The target is a stretch of the chromosome partition protein Smc from Syntrophorhabdaceae.

Target sequence: MKNSEELVEIRERAEKTLAKYEKNKEQITKEVKKEVEKELEDLKKERETREAAIKAKQDKIAELNGEIESFKNRIYGYESQVALWRHEIARVSELYNHSIAYYSNPALLEVQLQVISEYVESLVRFSECHKWDGEAARTVERYQKSIDDLLRKLVQRVKANQKEAVSLEESEKTIAAQKDGNLKAAPATS

The site is mostly helical, mixing hydrophobic side chains with charged ones. A 94-residue minibinder meets it through helices 1 and 3.

Starting binder: GDEEFRRELGEELGSAFRLVRLLRMKVEFLDEEDAEDFREELEEIEEELEELREEYRDPDVDLDDLGEDIFRVMRRIARVHERLHEALYEQERR

Modelled complex:
């Protein structure tokens, strides 16, 4: 009688204890699931934010690359113009050298000098680019100054040759006038 | 601006006319048998310059297109000048 009643009480306490344990286990499992789900949701939002920031930076990089390509095309255009101008300077230099070496007629040389002067003025007039800002414009200006200095030297040498020719002609006229005067002023006295 | 570019094109056109006049003078130093072809080509160039001058007087002209045509004619003048210079050089050696 006592043993049977004690066994029932022990069994009932064991069942109550197990039921409490199972409820606590369910509650803890539910709370852990909620925490994990919240952390996963927060990480997903953070990933989405970082992905949007990466895309914005990728879009900016694409924009900058387009600007760089535009600048490259403009620089190529300038380099082509500089190459053309250098070729024209070489042509003018060759014409000058041939003129000095081979033209003996002063009237022909004077006409040729005026032609070269027109080429120089044309090159200077249309080689300047005052609408361009920045490093590209400064590079073109340095080439233009180099071109102008070379052409100026050619013109100065040509002008010096003109002055020498005129001076020689004046000397010949003076000598001829002195010879004529001496003949007239030299009386025959024997 | 466009006003400055237009002025520069006008000055370049004036230079082209002066160059043609100078080359006509230079042609007169050639022997007659060699001169006629140069006179004909310079006359053609001058006619083209007159057309460009008329285009220049139009305030609505496309300055970029006009500029390209003026520069093309200047290159043609330069080529005629090179041929003329060579012809005079050969004549001096004869």
């Amino acid at each position: 009688m006592k043993n049977s009643e004690e066994l029932v009480e022990i069994r009932e306490r064991a069942e109550k204890t197990l039921a409490k344990y199972e409820k606590n286990k369910e509650q803890i499992t539910k709370e852990v699931k909620k925490e994990v789900e919240k952390e996963l949701e927060d990480l997903k939002k953070e990933r989405e934010t970082r992905e949007a920031a990466i895309k914005a930076k990728q879009d900016k990089i694409a924009e900058l690359n387009g600007e760089i390509e535009s600048f490259k095309n403009r620089i190529y255009g300038y380099e082509s113009q500089v190459a053309l101008w250098r070729h024209e300077i070489a042509r003018v230099s060759e014409l000058y050298n041939h003129s000095i070496a081979y033209y003996s007629n002063p009237a022909l040389l004077e006409v040729q000098l005026q032609v070269i002067s027109e080429y120089v003025e044309s090159l200077v007039r249309f080689s300047e680019c005052h609408k361009w800002d920045g490093e590209a414009a400064r590079t073109v200006e340095r080439y233009q100054k180099s071109i102008d200095d070379l052409l100026r030297k050619l013109v100065q040498r040509v002008k010096a040759n003109q002055k020498e020719a005129v001076s020689l002609e004046e000397s010949e006229k003076t000598i001829a006038a002195q010879k004529d005067g001496n003949l007239k002023a030299a009386p025959a006295t024997s | 601006g466009d006003e400055e570019f237009r002025r520069e094109l006008g000055e370049e056109l004036g230079s082209a006319f002066r160059l043609v006049r100078l080359l006509r003078m230079k042609v007169e130093f050639l022997d007659e048998e060699d001169a006629e072809d140069f006179r004909e080509e310079l006359e053609e160039i001058e006619e083209e310059l007159e057309e460009l001058r008329e285009e220049y007087r139009d305030p609505d002209v496309d300055l970029d297109d006009l500029g390209e045509d003026i520069f093309r004619v200047m290159r043609r003048i330069a080529r005629v000048h090179e041929r003329l210079h060579e012809a005079l050089y050969e004549q001096e050696r004869r």

All structures and binding effects here are computed from models, not measured. Substitutions are always in the binder, and each mutant is made from the incumbent, the best design so far.

## Mutant 1

Leucine in place of Phe29, tryptophan in place of Glu82 and glutamine in place of His85 sharply reduce predicted binding. The original residues pack against target Leu108, form a salt bridge with target Arg91, and hydrogen-bond to target His98 and Tyr103, respectively. The mutant has no reliable pose, and blame cannot be apportioned.

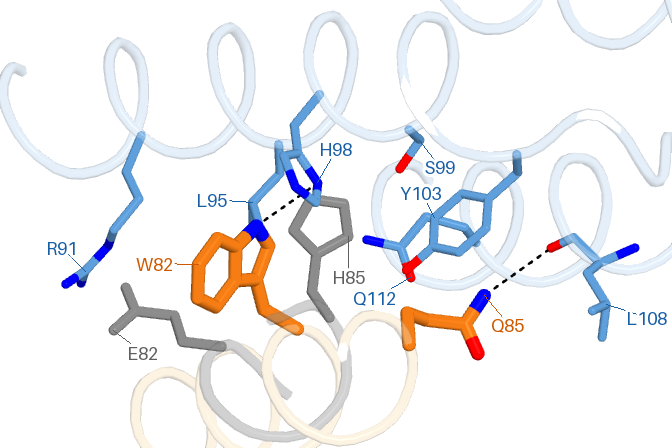
Gln85 and Trp82 near target Arg91, His98 and Tyr103, with old side chains gray, new ones orange and target residues blue. The close-ups each come from a single predicted structure, whose polar contacts are dashed; the text goes by what most predictions agree on, which may be fewer bonds.

## Mutant 2

With isoleucine in place of Ala78, the binder is predicted to hold about as tightly as the incumbent. Alanine grazes target Arg91 and Tyr119, while isoleucine packs against Tyr119, Arg142 and Tyr143. However, the pose shifts and binder Arg18 approaches target Arg125, so repulsion may offset the extra packing. Alanine stays.

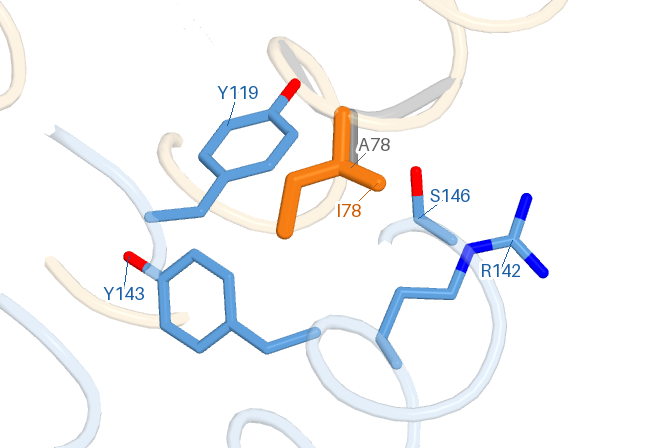
Isoleucine in place of Ala78, overlaid near target Tyr119, Arg142 and Tyr143.

## Mutant 3

With phenylalanine in place of Ile77, the modelled complex seems more loosely bound. Isoleucine only brushes target Tyr119. The ring may be too bulky here, though no dependable pose emerges to check.

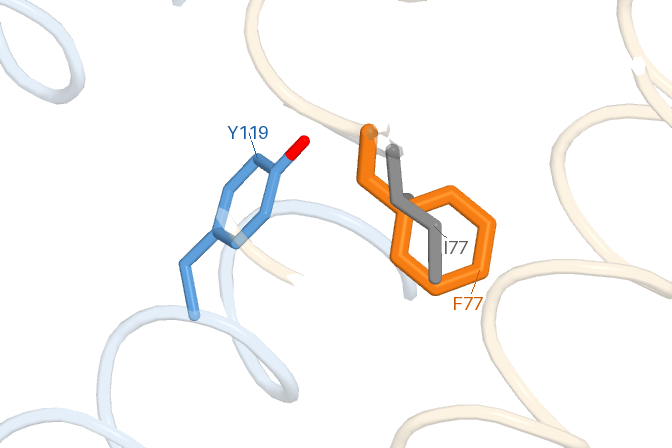
Phenylalanine in place of Ile77, laid onto the earlier pose beside target Tyr119.

## Mutant 4

Methionine in place of Phe71 greatly improves predicted binding and gives a new incumbent. Phenylalanine packs against target Phe126, whereas methionine has no lasting target contact. Binder Lys26 gains packing on target Val111, but the contacts do not explain so large a gain.

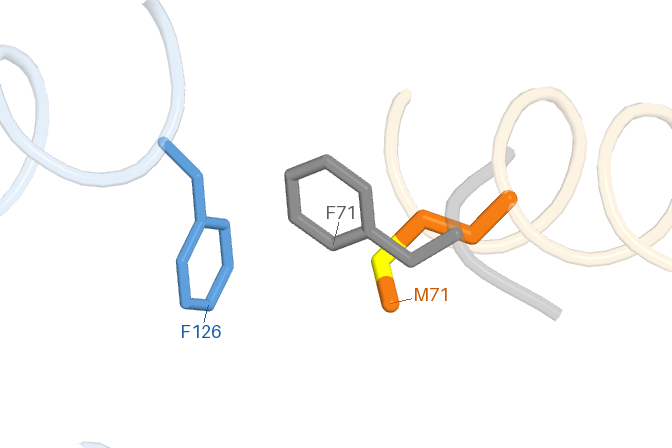
Methionine in place of Phe71, with target Phe126.

## Mutant 5

Leucine in place of Met74 is expected to bind far less tightly than the incumbent. Met74 has no steady target contact, and the mutant cannot be placed with confidence, so the cause is unclear.

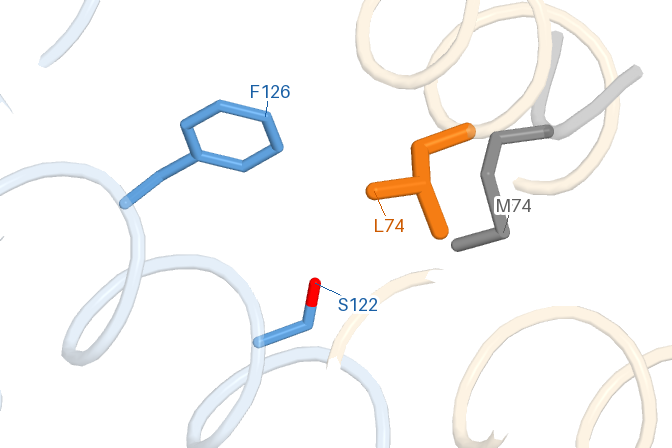
Leucine in place of Met74, with target Ser122 and Phe126.

## Mutant 6

With tyrosine in place of Glu8, phenylalanine in place of Met71 and leucine in place of Met74, the modelled complex seems more tightly bound. All three carry forward.

Glu8 sits near the target's like-charged Glu128. Tyrosine removes that repulsion, keeps the packing on target Arg125 and Cys129, and adds Phe126. This plausibly helps, although it is never tested alone. Neither 71 nor 74 holds a steady contact, and the earlier penalty for Leu74 apparently depends on context.

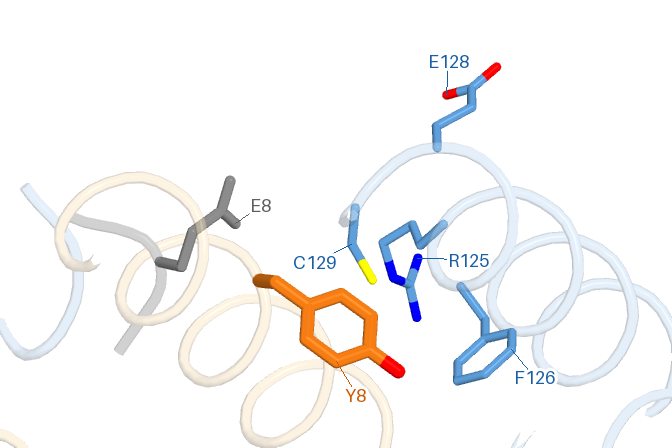
Tyrosine in place of Glu8, with target Arg125, Phe126, Glu128 and Cys129.

## Mutant 7

Tyrosine in place of Phe5, phenylalanine in place of Tyr8 and glutamine in place of Leu19 cut predicted binding heavily. Both new rings reach target His130, but position 19 loses target Val115. In the shifted pose, binder Leu22 and Met25 also leave target Val111. A polar amide on this hydrophobic patch is the likeliest culprit, though unproven.

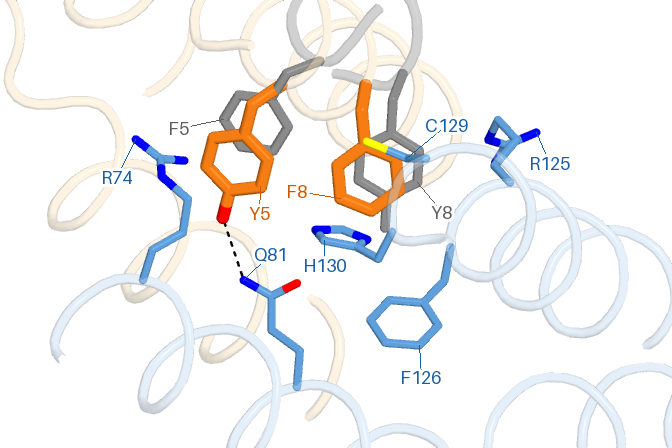
Phe8 and Tyr5, with target Arg125, Phe126, Cys129 and His130.

## Mutant 8

With glutamate in place of Asp2, leucine in place of both Glu11 and Phe17, and phenylalanine in place of Tyr56, expected binding is far weaker than the incumbent's. Only position 11 steadily touches the target, packing on Arg125 before and after. The pose shifts, bringing binder Phe5 onto target Trp132 and Ala136, while binder His85 loses its packing on target Tyr103.

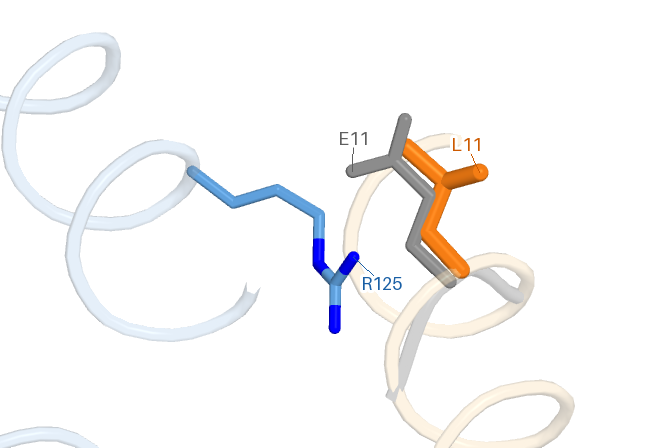
Leucine in place of Glu11, overlaid beside target Arg125.

## Mutant 9

With tryptophan in place of Arg18, tyrosine in place of both Arg21 and His85, and serine in place of Lys26, the modelled complex seems looser. Trp18 cannot keep the salt bridge to target Glu118. Short Ser26 still hydrogen-bonds to target Gln112 but loses Tyr103, Leu108 and Val111. As the pose shifts, Tyr85 leaves target Tyr103 for a patch around Leu150, while position 21 stays out of contact. Any of the losses could matter.

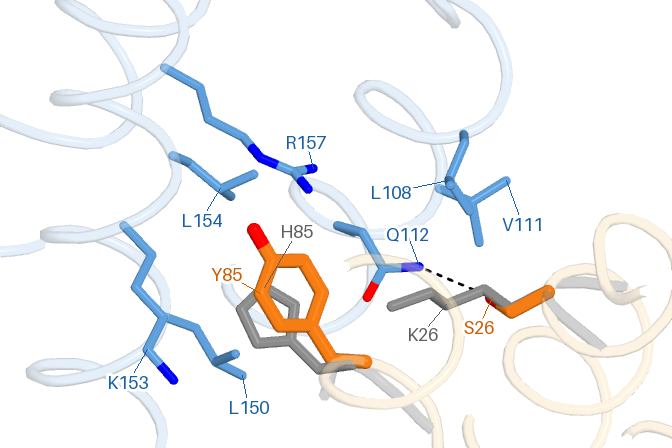
Tyr85 and Ser26, overlaid near target Leu108, Val111, Gln112 and Leu150.

## Mutant 10

Leucine in place of Glu11, now alone, sharply reduces predicted binding. Leucine still packs on target Arg125, but the pose again shifts, bringing binder Phe5 onto target Trp132. An acid beside that arginine may help keep helix 1 in register. This substitution could by itself account for mutant 8.

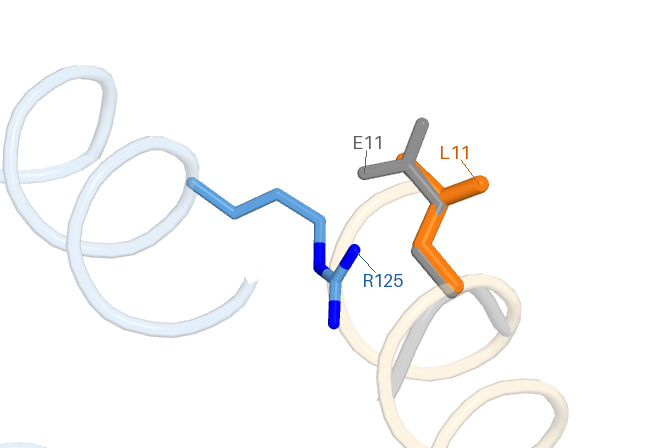
The lone Leu11 substitution, overlaid beside target Arg125.

## Mutant 11

With isoleucine in place of Leu23, leucine in place of Met25, and asparagine in place of both Phe29 and His81, the binder is expected to hold more tightly. It becomes the incumbent.

Ile23 packs on target Val115, which leucine only skims, while Leu25 eases off target Val111. Asn29 keeps target Leu108 but loses Ala107. Asn81 keeps target Val115 but gives up hydrogen bonds to Gln112 and Tyr119. The pose shifts, and binder Glu11 gains a salt bridge to target Arg125. Smaller side chains may let the helices settle better, but no single substitution can be credited.

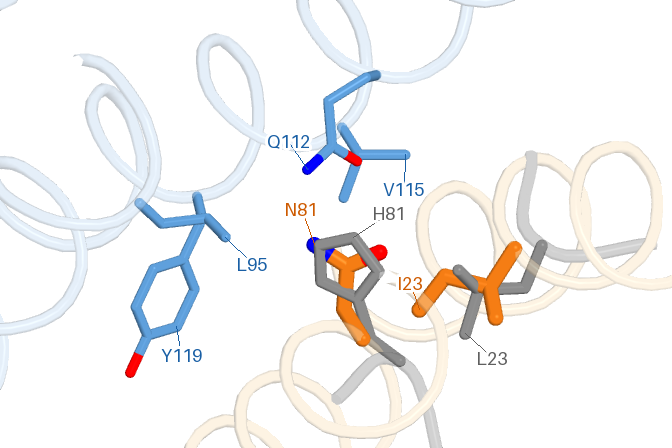
Asn81 and Ile23, with target Leu95, Gln112, Val115 and Tyr119.

## Mutant 12

With alanine in place of Leu74, the modelled complex seems just as tightly bound. Leucine merely brushes target Tyr119 and Ser122, and alanine only Tyr119, so there is little packing to lose. Binder Glu11 and Ser15 lose their links to target Arg125 without evident cost, suggesting that the Glu11 salt bridge itself is dispensable. Leucine stays.

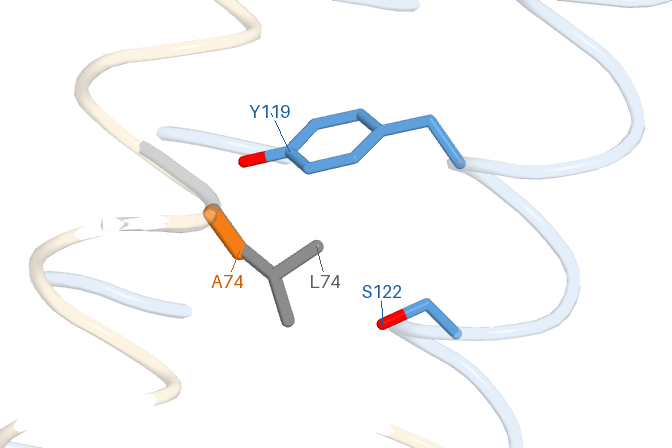
Alanine in place of Leu74, with target Tyr119 and Ser122.

## Mutant 13

Glutamine in place of both Glu12 and Arg79, methionine in place of Phe71 and valine in place of Tyr89 reduce predicted binding. The glutamines give up salt bridges to target Arg125 and Glu88, respectively. Phe71 by now packs against target Leu84, Trp85 and Phe126, and methionine keeps only Phe126, so its earlier benefit may not transfer. Val89 retains target Tyr102.

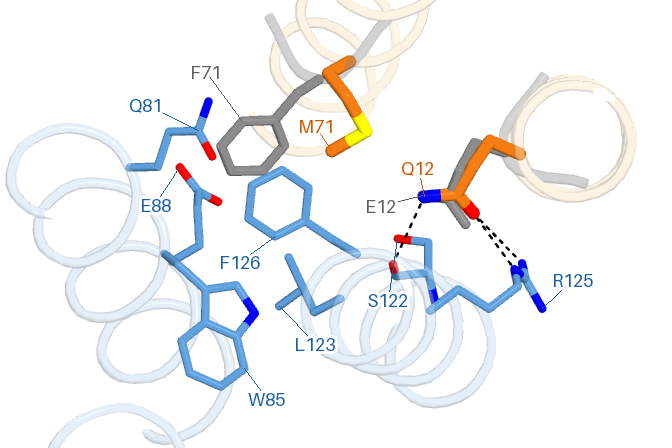
Gln12 and Met71, with target Trp85, Ser122, Arg125 and Phe126.

## Mutant 14

Threonine in place of Tyr89 is predicted to bind about as tightly as the incumbent. Both residues pack on target Tyr102, so the ring looks unnecessary, even though binder Leu88 and Glu92 lose their contacts there. Tyrosine stays.

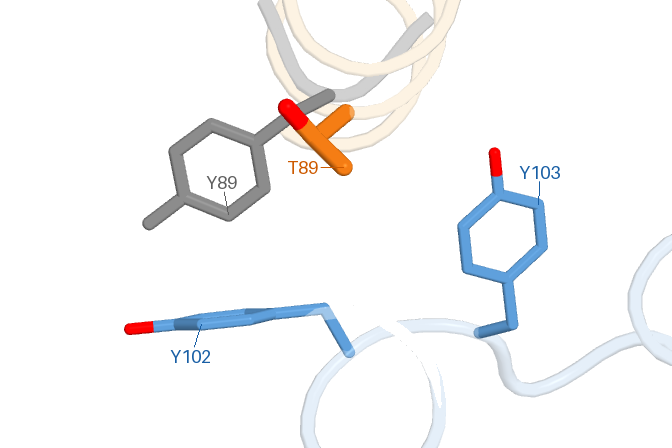
Threonine in place of Tyr89, with target Tyr102 and Tyr103.

## Mutant 15

With valine in place of Leu19, histidine in place of Arg75, glutamine in place of Glu82 and lysine in place of Tyr89, the modelled complex seems far more loosely bound. No trustworthy pose is found. At stake are Leu19's packing on target Val115, Glu118 and Tyr119, Arg75's on target Leu84 and Glu88, Tyr89's on target Tyr102, and Glu82's salt bridge to target Arg91. Their effects cannot be separated.

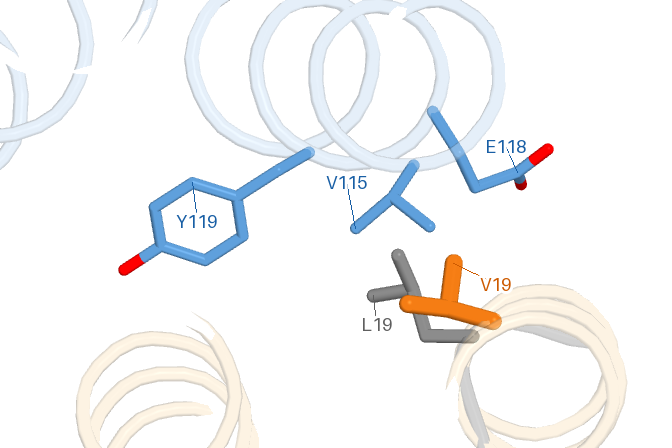
Valine in place of Leu19, laid onto the earlier pose near target Val115, Glu118 and Tyr119.

## What the predictions favor

The best design is mutant 11, with a confidently modelled interface and far better predicted binding than the start. It carries Tyr8, Ile23, Leu25, Asn29, Leu74 and Asn81, with Phe71 restored.

Final binder: GDEEFRRYLGEELGSAFRLVRLIRLKVENLDEEDAEDFREELEEIEEELEELREEYRDPDVDLDDLGEDIFRVLRRIARVNERLHEALYEQERR

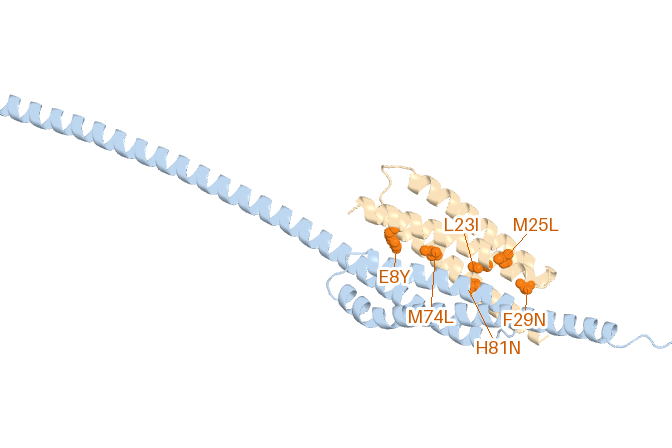
The final complex, target pale blue and binder pale orange, with side chains that differ from the start as orange spheres.

On helix 1, the predictions favor an aromatic at 8 against target Phe126 and Cys129, and acids at 11 and 12 beside target Arg125. They also favor Arg18 paired with target Glu118, aliphatic residues at 19, 22 and 23 around target Val115, and a long Lys26 reaching target Val111 and Gln112.

On helix 3, Phe71 covers target Leu84, Trp85 and Phe126 in the final pose. Arg79 and Glu82 complement target Glu88 and Arg91, and His85 hydrogen-bonds to target Tyr103. Positions 74 and 89 tolerate smaller side chains in this design.

The clearest things to avoid are leucine at 11 and phenylalanine at 77, each unfavorable alone. Replacing Leu19 or Glu82 also looks risky, though that evidence comes only from combined substitutions. Extra contacts need not improve predicted binding, and positions 71 and 74 suggest that a substitution's value depends on the design around it.